# Editing a nanobody against the HigA antitoxin

The target is a HigA family addiction module antitoxin from Acetobacteraceae.

Target sequence: MAISRRNMAVALDESEPDVRLLNVHPGEVLGEEFMKPLGLSARGLAREIDVPPNRITEILNGERDVSARTVILLGERLGTSPEFWMNLQVAYDLEEARAAMRRVA

Starting nanobody, numbered sequentially along the chain: QVQLQESGGGLVQAGGSLRLSCAASGSISSLDRLGWYRQAPGKQRELVAVIVLSITRYADSVKGRFTISRDNAKNTVYLQMDSLRPEDTAVYYCNALSLSGVLLEYWGQGTQVTVSS

Modelled complex:
């Protein structure tokens, strides 16, 4: 199946909504399940784990992937394994890709 | 090693309700990602609902009608399906991702849901 710009223009005649909101980004888990219950702001968490505040904000907004260094720091601060965060990112990326491939088909 | 077993499928009239259960034969962690997928005849398997901790997400086609939940004490995840439509007819699969170590994915065998008009 071709996914070139020309082929996608023909395929995009359909108005089927994207199910991107179905998936769970690591930033949503971070914000809703850890930061809110602990009363942590993005700036506060960034200070505690020694990363720039915009890194935390971008992760929370779903605009930045978690990196290996960041997940080690998050795991230490939040009491999870680093793998928890990395595997959430992998699951998110794979499901996003599958959904995109289904929409083009 | 985790094994997943779905139950609760069957034949139901449009507008009706079903509750699917997925029992795990090993421990599932509160940190695992659990989900329900479905596959209608001639279509690709699609994600229907997912739960991570207390965060739930739903496909637009089922939002407001389906509810995913989990009971960690019973090692069980549920899919409550209300206001069923003929287009919900599919084989429904339970899925679990073990997140805290090596990424491992588990699937159930599927349970048939058939919604008649």

Every structure here, and every gain, loss or tie, is a computed estimate rather than a measurement.

Round 1. We begin with the nanobody edits Leu53→Ser/Leu99→Asn, and the modelled interaction gets far weaker. In the starting design, Leu53 in CDR2 rests against the target's Glu33 and Phe34, while Leu99 in CDR3 lies among its Phe84, Asn87 and Leu88. With both leucines made polar, the model finds no reliable placement for the nanobody. Lost hydrophobic contact is a plausible cause, but we cannot divide the blame between the edits.

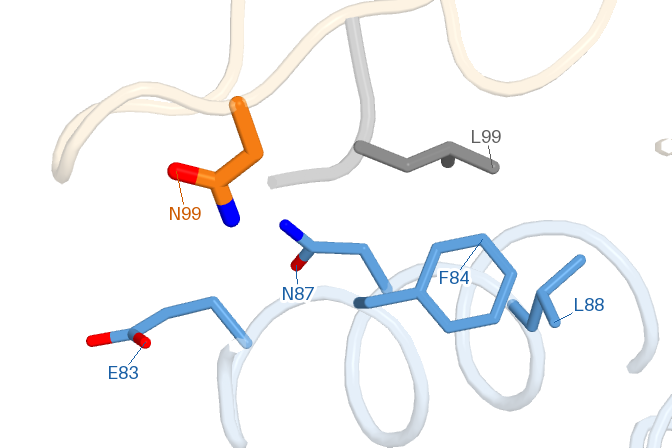
Leu99→Asn, laid onto the earlier design's pose, beside target Glu83, Phe84, Asn87 and Leu88, with the old side chain gray, the new one orange and the target's residues blue. The close-ups each come from a single predicted structure, whose polar contacts are dashed; the text follows the consensus of the predictions, so the two can differ.

Round 2. Back on the starting design, Ser54→Trp gives a poorer predicted binder. This CDR2 serine hydrogen-bonds to the target's Glu33 through both backbone and side chain, whereas tryptophan only grazes it. A small hydroxyl group suits a carboxylate partner, and the bulky ring apparently cannot take over that job.

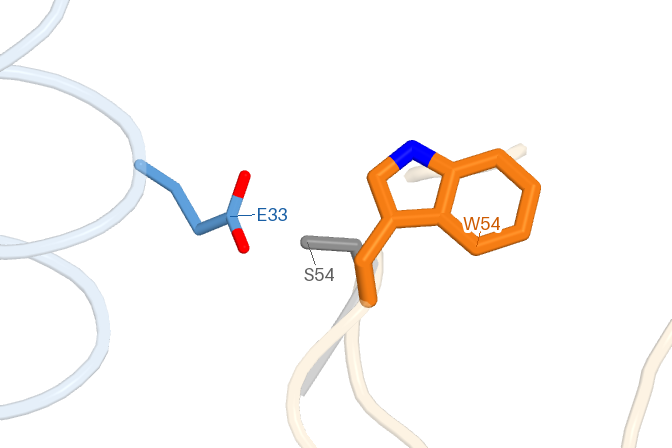
Ser54→Trp, shown with target Glu33.

Round 3. With Val52→Phe/Leu103→Ile, the nanobody is much less likely to bind, by the model. Val52 in CDR2 normally meets the target's Val24 and Leu88, and Leu103 in CDR3 meets its Asn87 and Val90. The variant has no dependable pose, so we have no new contacts to read. The ring may be too large, or the shifted branch awkward, or both.

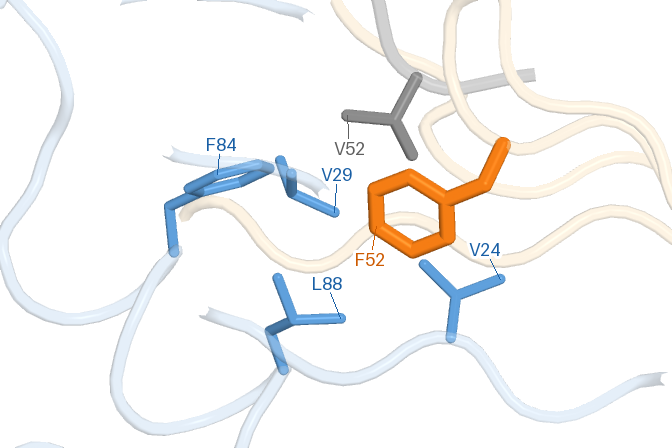
Val52→Phe among target Val24, Val29, Phe84 and Leu88.

Round 4. Now we take Leu99→Asn alone, and predicted affinity is lower. Leucine packs against the target's Phe84, Asn87 and Leu88, and its backbone hydrogen-bonds to Phe84 and Asn87. Asparagine merely brushes this area, and the neighboring binder residue Ser100 loses its bond to target Ser81. New contacts elsewhere do not compensate. I infer that a nonpolar side chain here helps seat the loop.

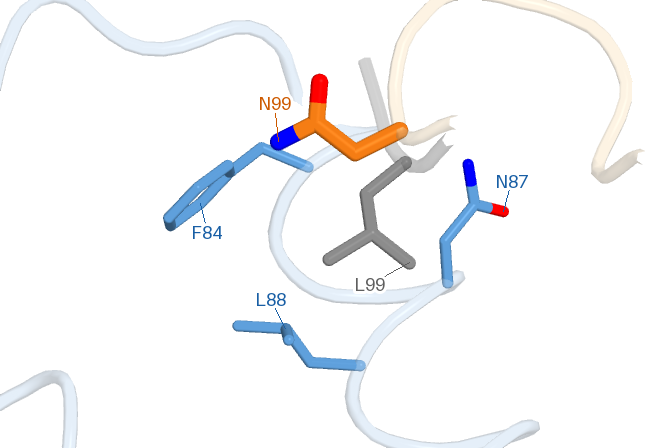
Leu99→Asn beside target Phe84, Asn87 and Leu88.

Round 5. Leu99→Pro also comes out behind in the prediction. Proline keeps the backbone bonds and the packing with target Phe84 and Asn87, but does not reach Leu88. The binder's CDR2 also loses some contact with target Glu33 and Phe34. Being nonpolar seems insufficient, then, and reach may matter too.

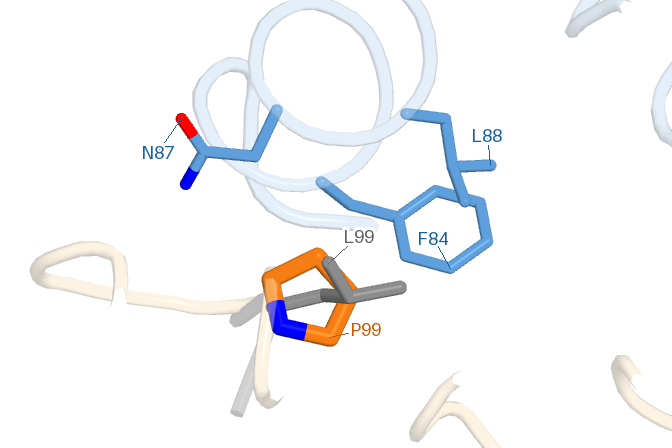
Leu99→Pro beside target Phe84, Asn87 and Leu88.

Round 6. Next is Val50→Leu, in CDR2, and the modelled interaction gets stronger. Valine only skims the target's Leu22 and Val24, and leucine skims these and Asn23. The longer side chain may fill a little spare room, though such light contacts do not really explain the gain. We carry Leu50 forward in the best design so far.

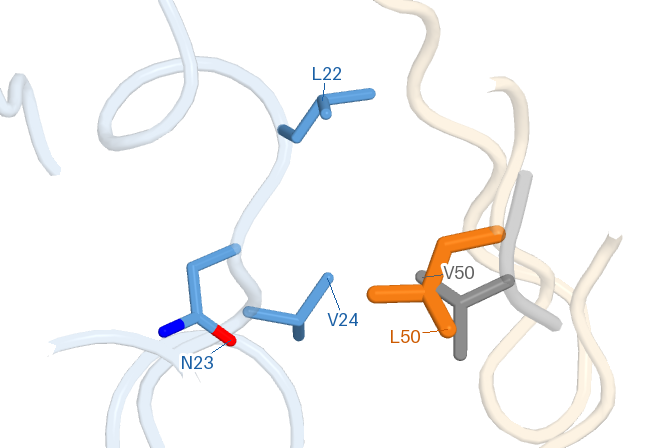
Val50→Leu near target Leu22, Asn23 and Val24.

Round 7. Arg33→Val/Ala59→Phe makes a poorer predicted binder than the best design so far. In CDR2, Phe59 leans on the target's Leu22, which alanine hardly reached. In CDR1, Val33 gives up the arginine's light contacts with target Asn23, Ala91 and Glu95. The pose shifts, and the binder's framework Tyr37 loses its hydrogen bond to Glu95. Either edit could be responsible.

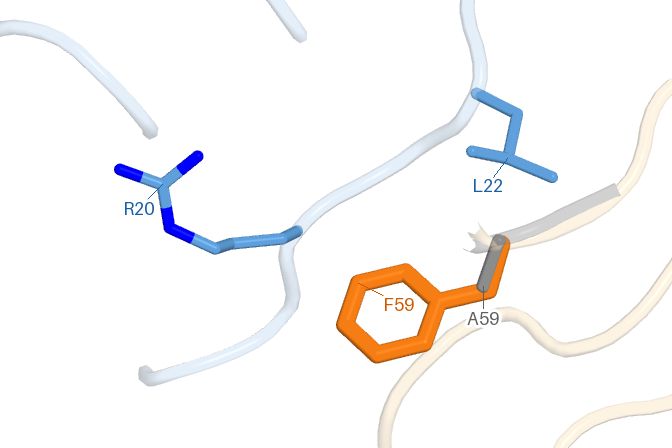
Ala59→Phe near target Arg20 and Leu22, with the old binder laid onto the new pose.

Round 8. For Ser54→Thr/Tyr58→Ser, both in CDR2, predicted affinity is higher. Threonine preserves the serine's hydrogen bonds to target Glu33 and adds packing against it, as its extra methyl group might suggest. Position 58 stays at the fringe of target Leu22 before and after. The threonine is the tempting explanation, but neither edit is tested alone. Both join Leu50 in the best design so far.

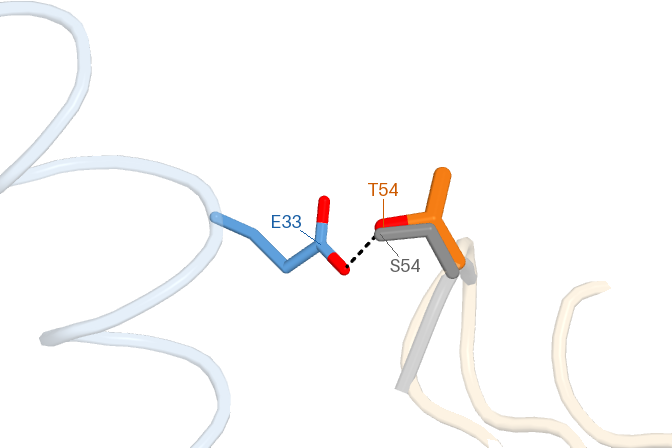
Ser54→Thr, shown with target Glu33.

Round 9. Val52→Leu/Leu99→Tyr falls far behind in the prediction. Locally, little looks amiss. Leu52 extends from target Val24 to Val29 and Leu88, and Tyr99 retains the leucine's contacts. Farther away, however, the binder's Tyr37 lets go of target Glu95, and its Gln44 and Arg45 let go of target Arg102. Extra bulk may be disturbing the fit, but this pair cannot tell us where.

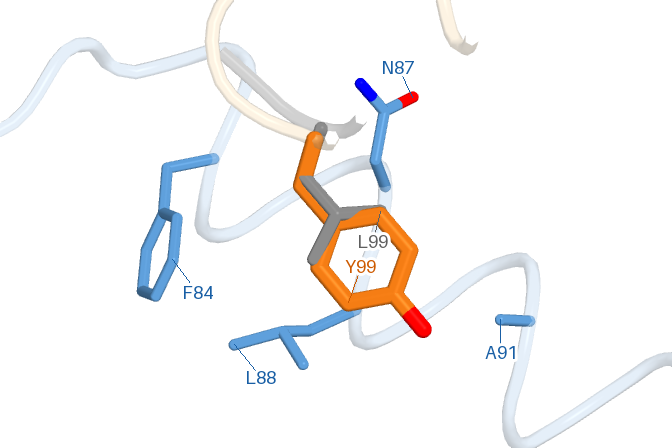
Leu99→Tyr among target Phe84, Asn87, Leu88 and Ala91.

Round 10. On its own, Val52→Leu leaves the nanobody much less likely to bind, by the model. Leucine again touches target Val29 and Leu88 as well as Val24, so more contact need not mean a better fit. The contacts show no obvious fault, and my inference is that the space suits a compact valine. This edit is enough to produce a large drop, which leaves the effect of Tyr99 unresolved.

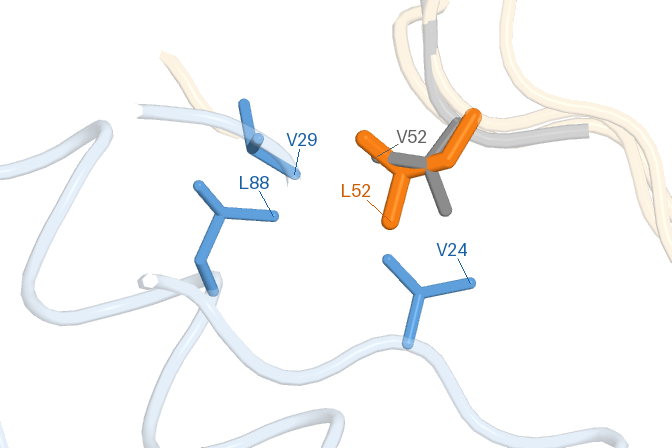
Val52→Leu among target Val24, Val29 and Leu88.

Round 11. Leu99→Phe leaves predicted affinity about the same. Phenylalanine keeps the backbone bonds and the packing with target Phe84, Asn87 and Leu88, and also reaches Ala91. Elsewhere, salt bridges to target Glu95 and Arg102 appear, while a backbone bond to Arg102 goes. Unlike asparagine and proline, the ring still covers Leu88, which may be why it is tolerated. We keep leucine.

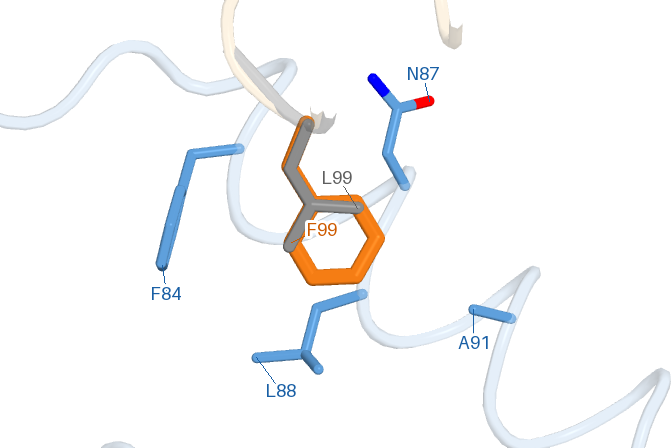
Leu99→Phe among target Phe84, Asn87, Leu88 and Ala91.

Round 12. With Arg33→Leu, the modelled interaction gets much weaker. The binder's arginine lies against target Ala91, while leucine makes only glancing contact with Ala91 and Leu88. Some contacts appear in CDR2, but the bond from binder Tyr37 to target Glu95 disappears, as it did in the variant carrying Val33. A long, positive side chain near that glutamate may help hold this part of the interface together.

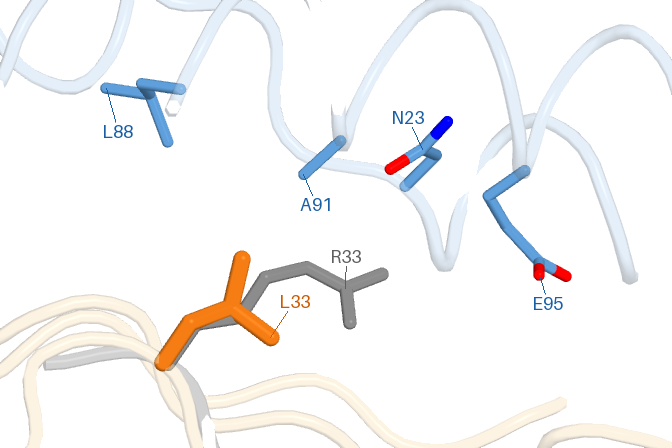
Arg33→Leu near target Asn23, Leu88, Ala91 and Glu95.

Round 13. The pair Ile55→Ala/Leu103→His is a poorer predicted binder. Ile55 in CDR2 spreads across the target's Val24, Glu28, Val29 and Glu33, whereas alanine offers only a backbone bond to Glu33. His103 touches target Asn87 just as leucine did. The binder's Arg57 also ends up near the like-charged target Arg20. Lost packing at position 55 is a reasonable suspect, though the edits are not separated.

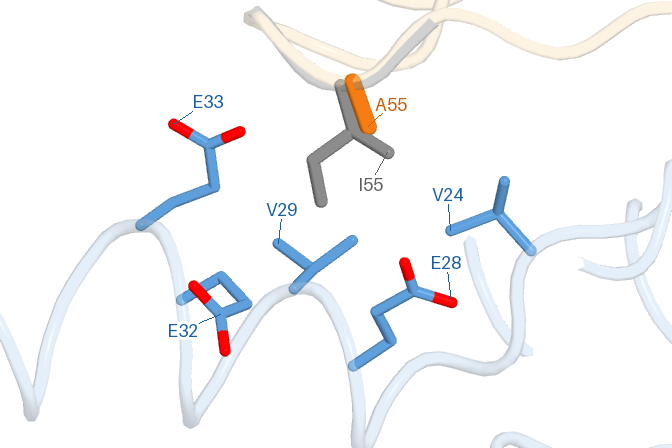
Ile55→Ala beside target Val24, Glu28, Val29, Glu32 and Glu33.

Round 14. Ser58→Gly comes out roughly level in the prediction. Serine has only a faint contact with target Leu22, and glycine has faint ones with Leu12 and Leu22. The pose shifts and picks up target Ile3 and Arg5, with no net benefit. The side chain at position 58 seems to contribute little directly, and serine stays.

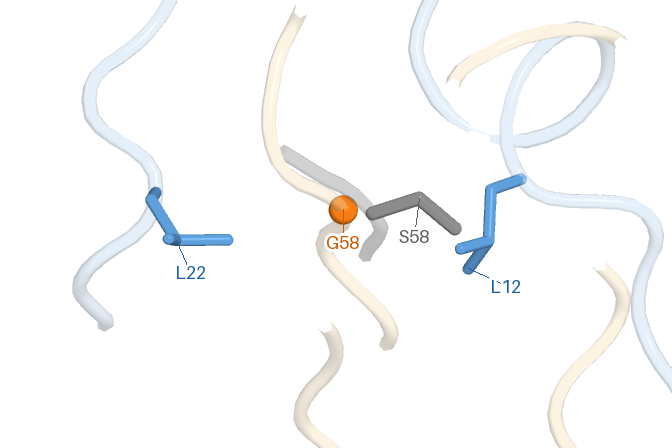
Ser58→Gly near target Leu12 and Leu22, with the old binder laid onto the new pose.

Round 15. After Gly101→Asn, in CDR3, the nanobody is about as likely to bind, by the model. Both residues hydrogen-bond to target Asn87 through the backbone, so the added side chain appears to be accommodated without being useful. We retain glycine.

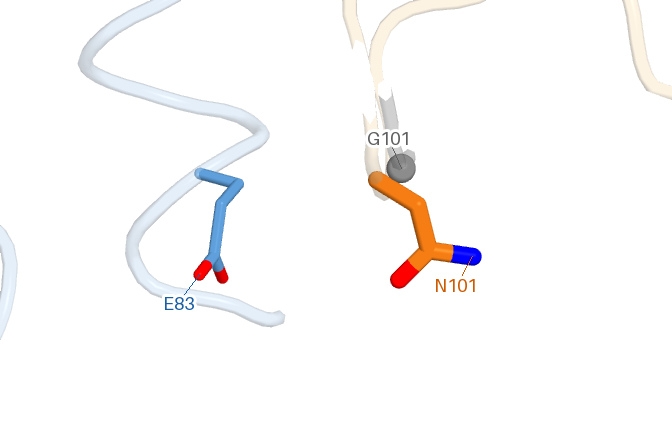
Gly101→Asn, shown with target Glu83.

Round 16. Arg57→His, in CDR2, comes out ahead in the prediction. Arginine touches the target's Leu22 and forms a salt bridge with Glu28. Histidine hydrogen-bonds to Glu28 instead, bonds to the backbone of Leu21, Leu22 and Asn23, and nestles against Leu22 and Val24. The binder's Leu50 also settles onto target Asn23. A compact ring that can donate and accept hydrogen bonds seems to suit this stretch of backbone better than a long, flexible cation. His57 enters the best design so far.

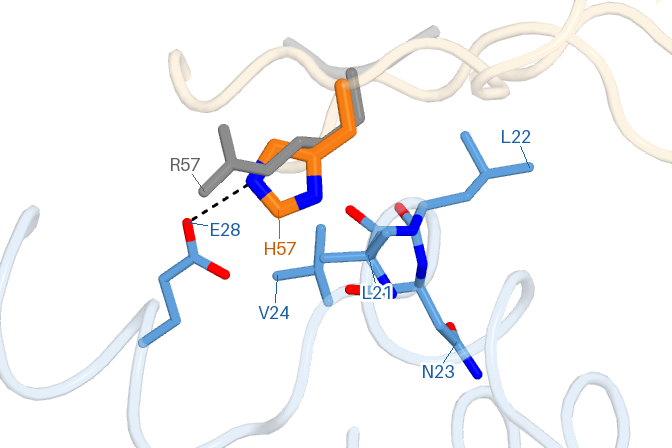
Arg57→His beside target Leu21, Leu22, Asn23, Val24 and Glu28.

Round 17. For Leu53→Pro, predicted affinity is far lower. Leucine here spans the target's Glu33 and Phe84, and proline keeps only Glu33. The binder's Thr54 loses its packing against that glutamate, and its Glu46 loses touch with target Arg102. Proline probably costs both hydrophobic reach and the loop's preferred shape.

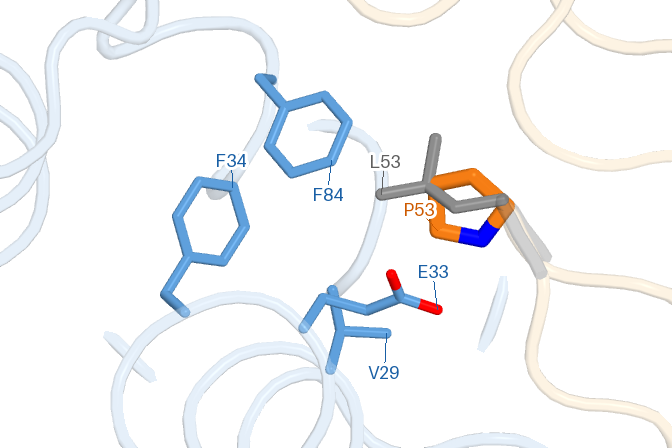
Leu53→Pro among target Val29, Glu33, Phe34 and Phe84.

Round 18. Ile55→Phe gives a much poorer predicted binder. The ring keeps most of the isoleucine's contacts but loses target Val29. Although neighboring binder residues gain some packing, Leu50 parts from target Asn23, and the framework loses contacts with target Glu95 and Arg102. The ring may be too broad to sit where the branched chain does, unsettling the wider interface.

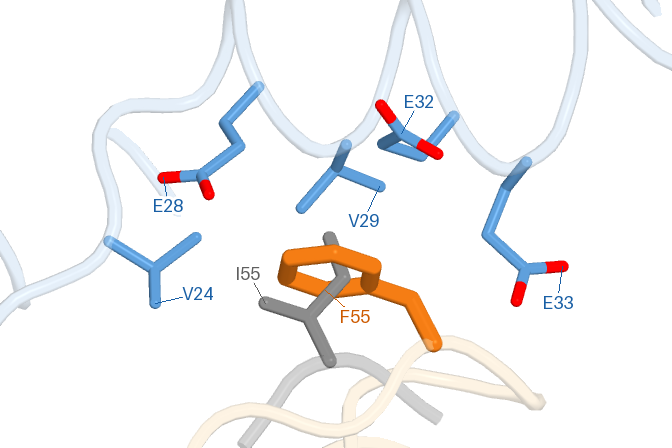
Ile55→Phe beside target Val24, Glu28, Val29, Glu32 and Glu33.

The best design overall is the one from round 16, carrying Val50→Leu/Ser54→Thr/Arg57→His/Tyr58→Ser. It is a far better predicted binder than the start, and the model is confident of its interface.

Final sequence: QVQLQESGGGLVQAGGSLRLSCAASGSISSLDRLGWYRQAPGKQRELVALIVLTITHSADSVKGRFTISRDNAKNTVYLQMDSLRPEDTAVYYCNALSLSGVLLEYWGQGTQVTVSS

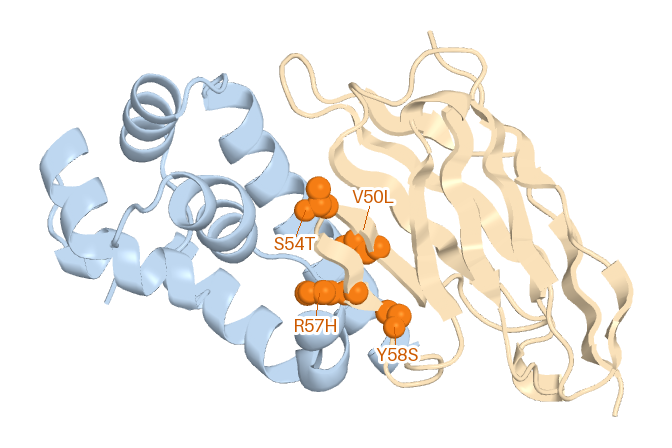
The whole final complex, with the target pale blue, the binder pale orange and the side chains that differ from the start as orange spheres.

So what does this target want? In the binder's CDR2, the predictions favor closely fitted aliphatic side chains: leucine at 50 and valine at 52 against target Val24, leucine at 53 reaching target Phe84, and isoleucine at 55 over target Val24 and Val29. Beside these they favor a small hydroxyl residue at 54 for target Glu33, and histidine at 57 for target Glu28 and the backbone from Leu21 to Asn23.

In CDR3, they favor leucine or phenylalanine at 99, covering target Phe84, Asn87 and Leu88 while the loop's backbone supplies hydrogen bonds. They also favor keeping the binder's Arg33, along with the framework contacts to target Glu95 and Arg102. Binder positions 58 and 101 look more forgiving.

The edits to avoid, by these predictions, are extra bulk at binder positions 52 and 55, tryptophan at 54, proline at 53 or 99, asparagine at 99 and leucine at 33. Throughout, the model seems to favor a side chain that fits its place over one that simply touches more of the target.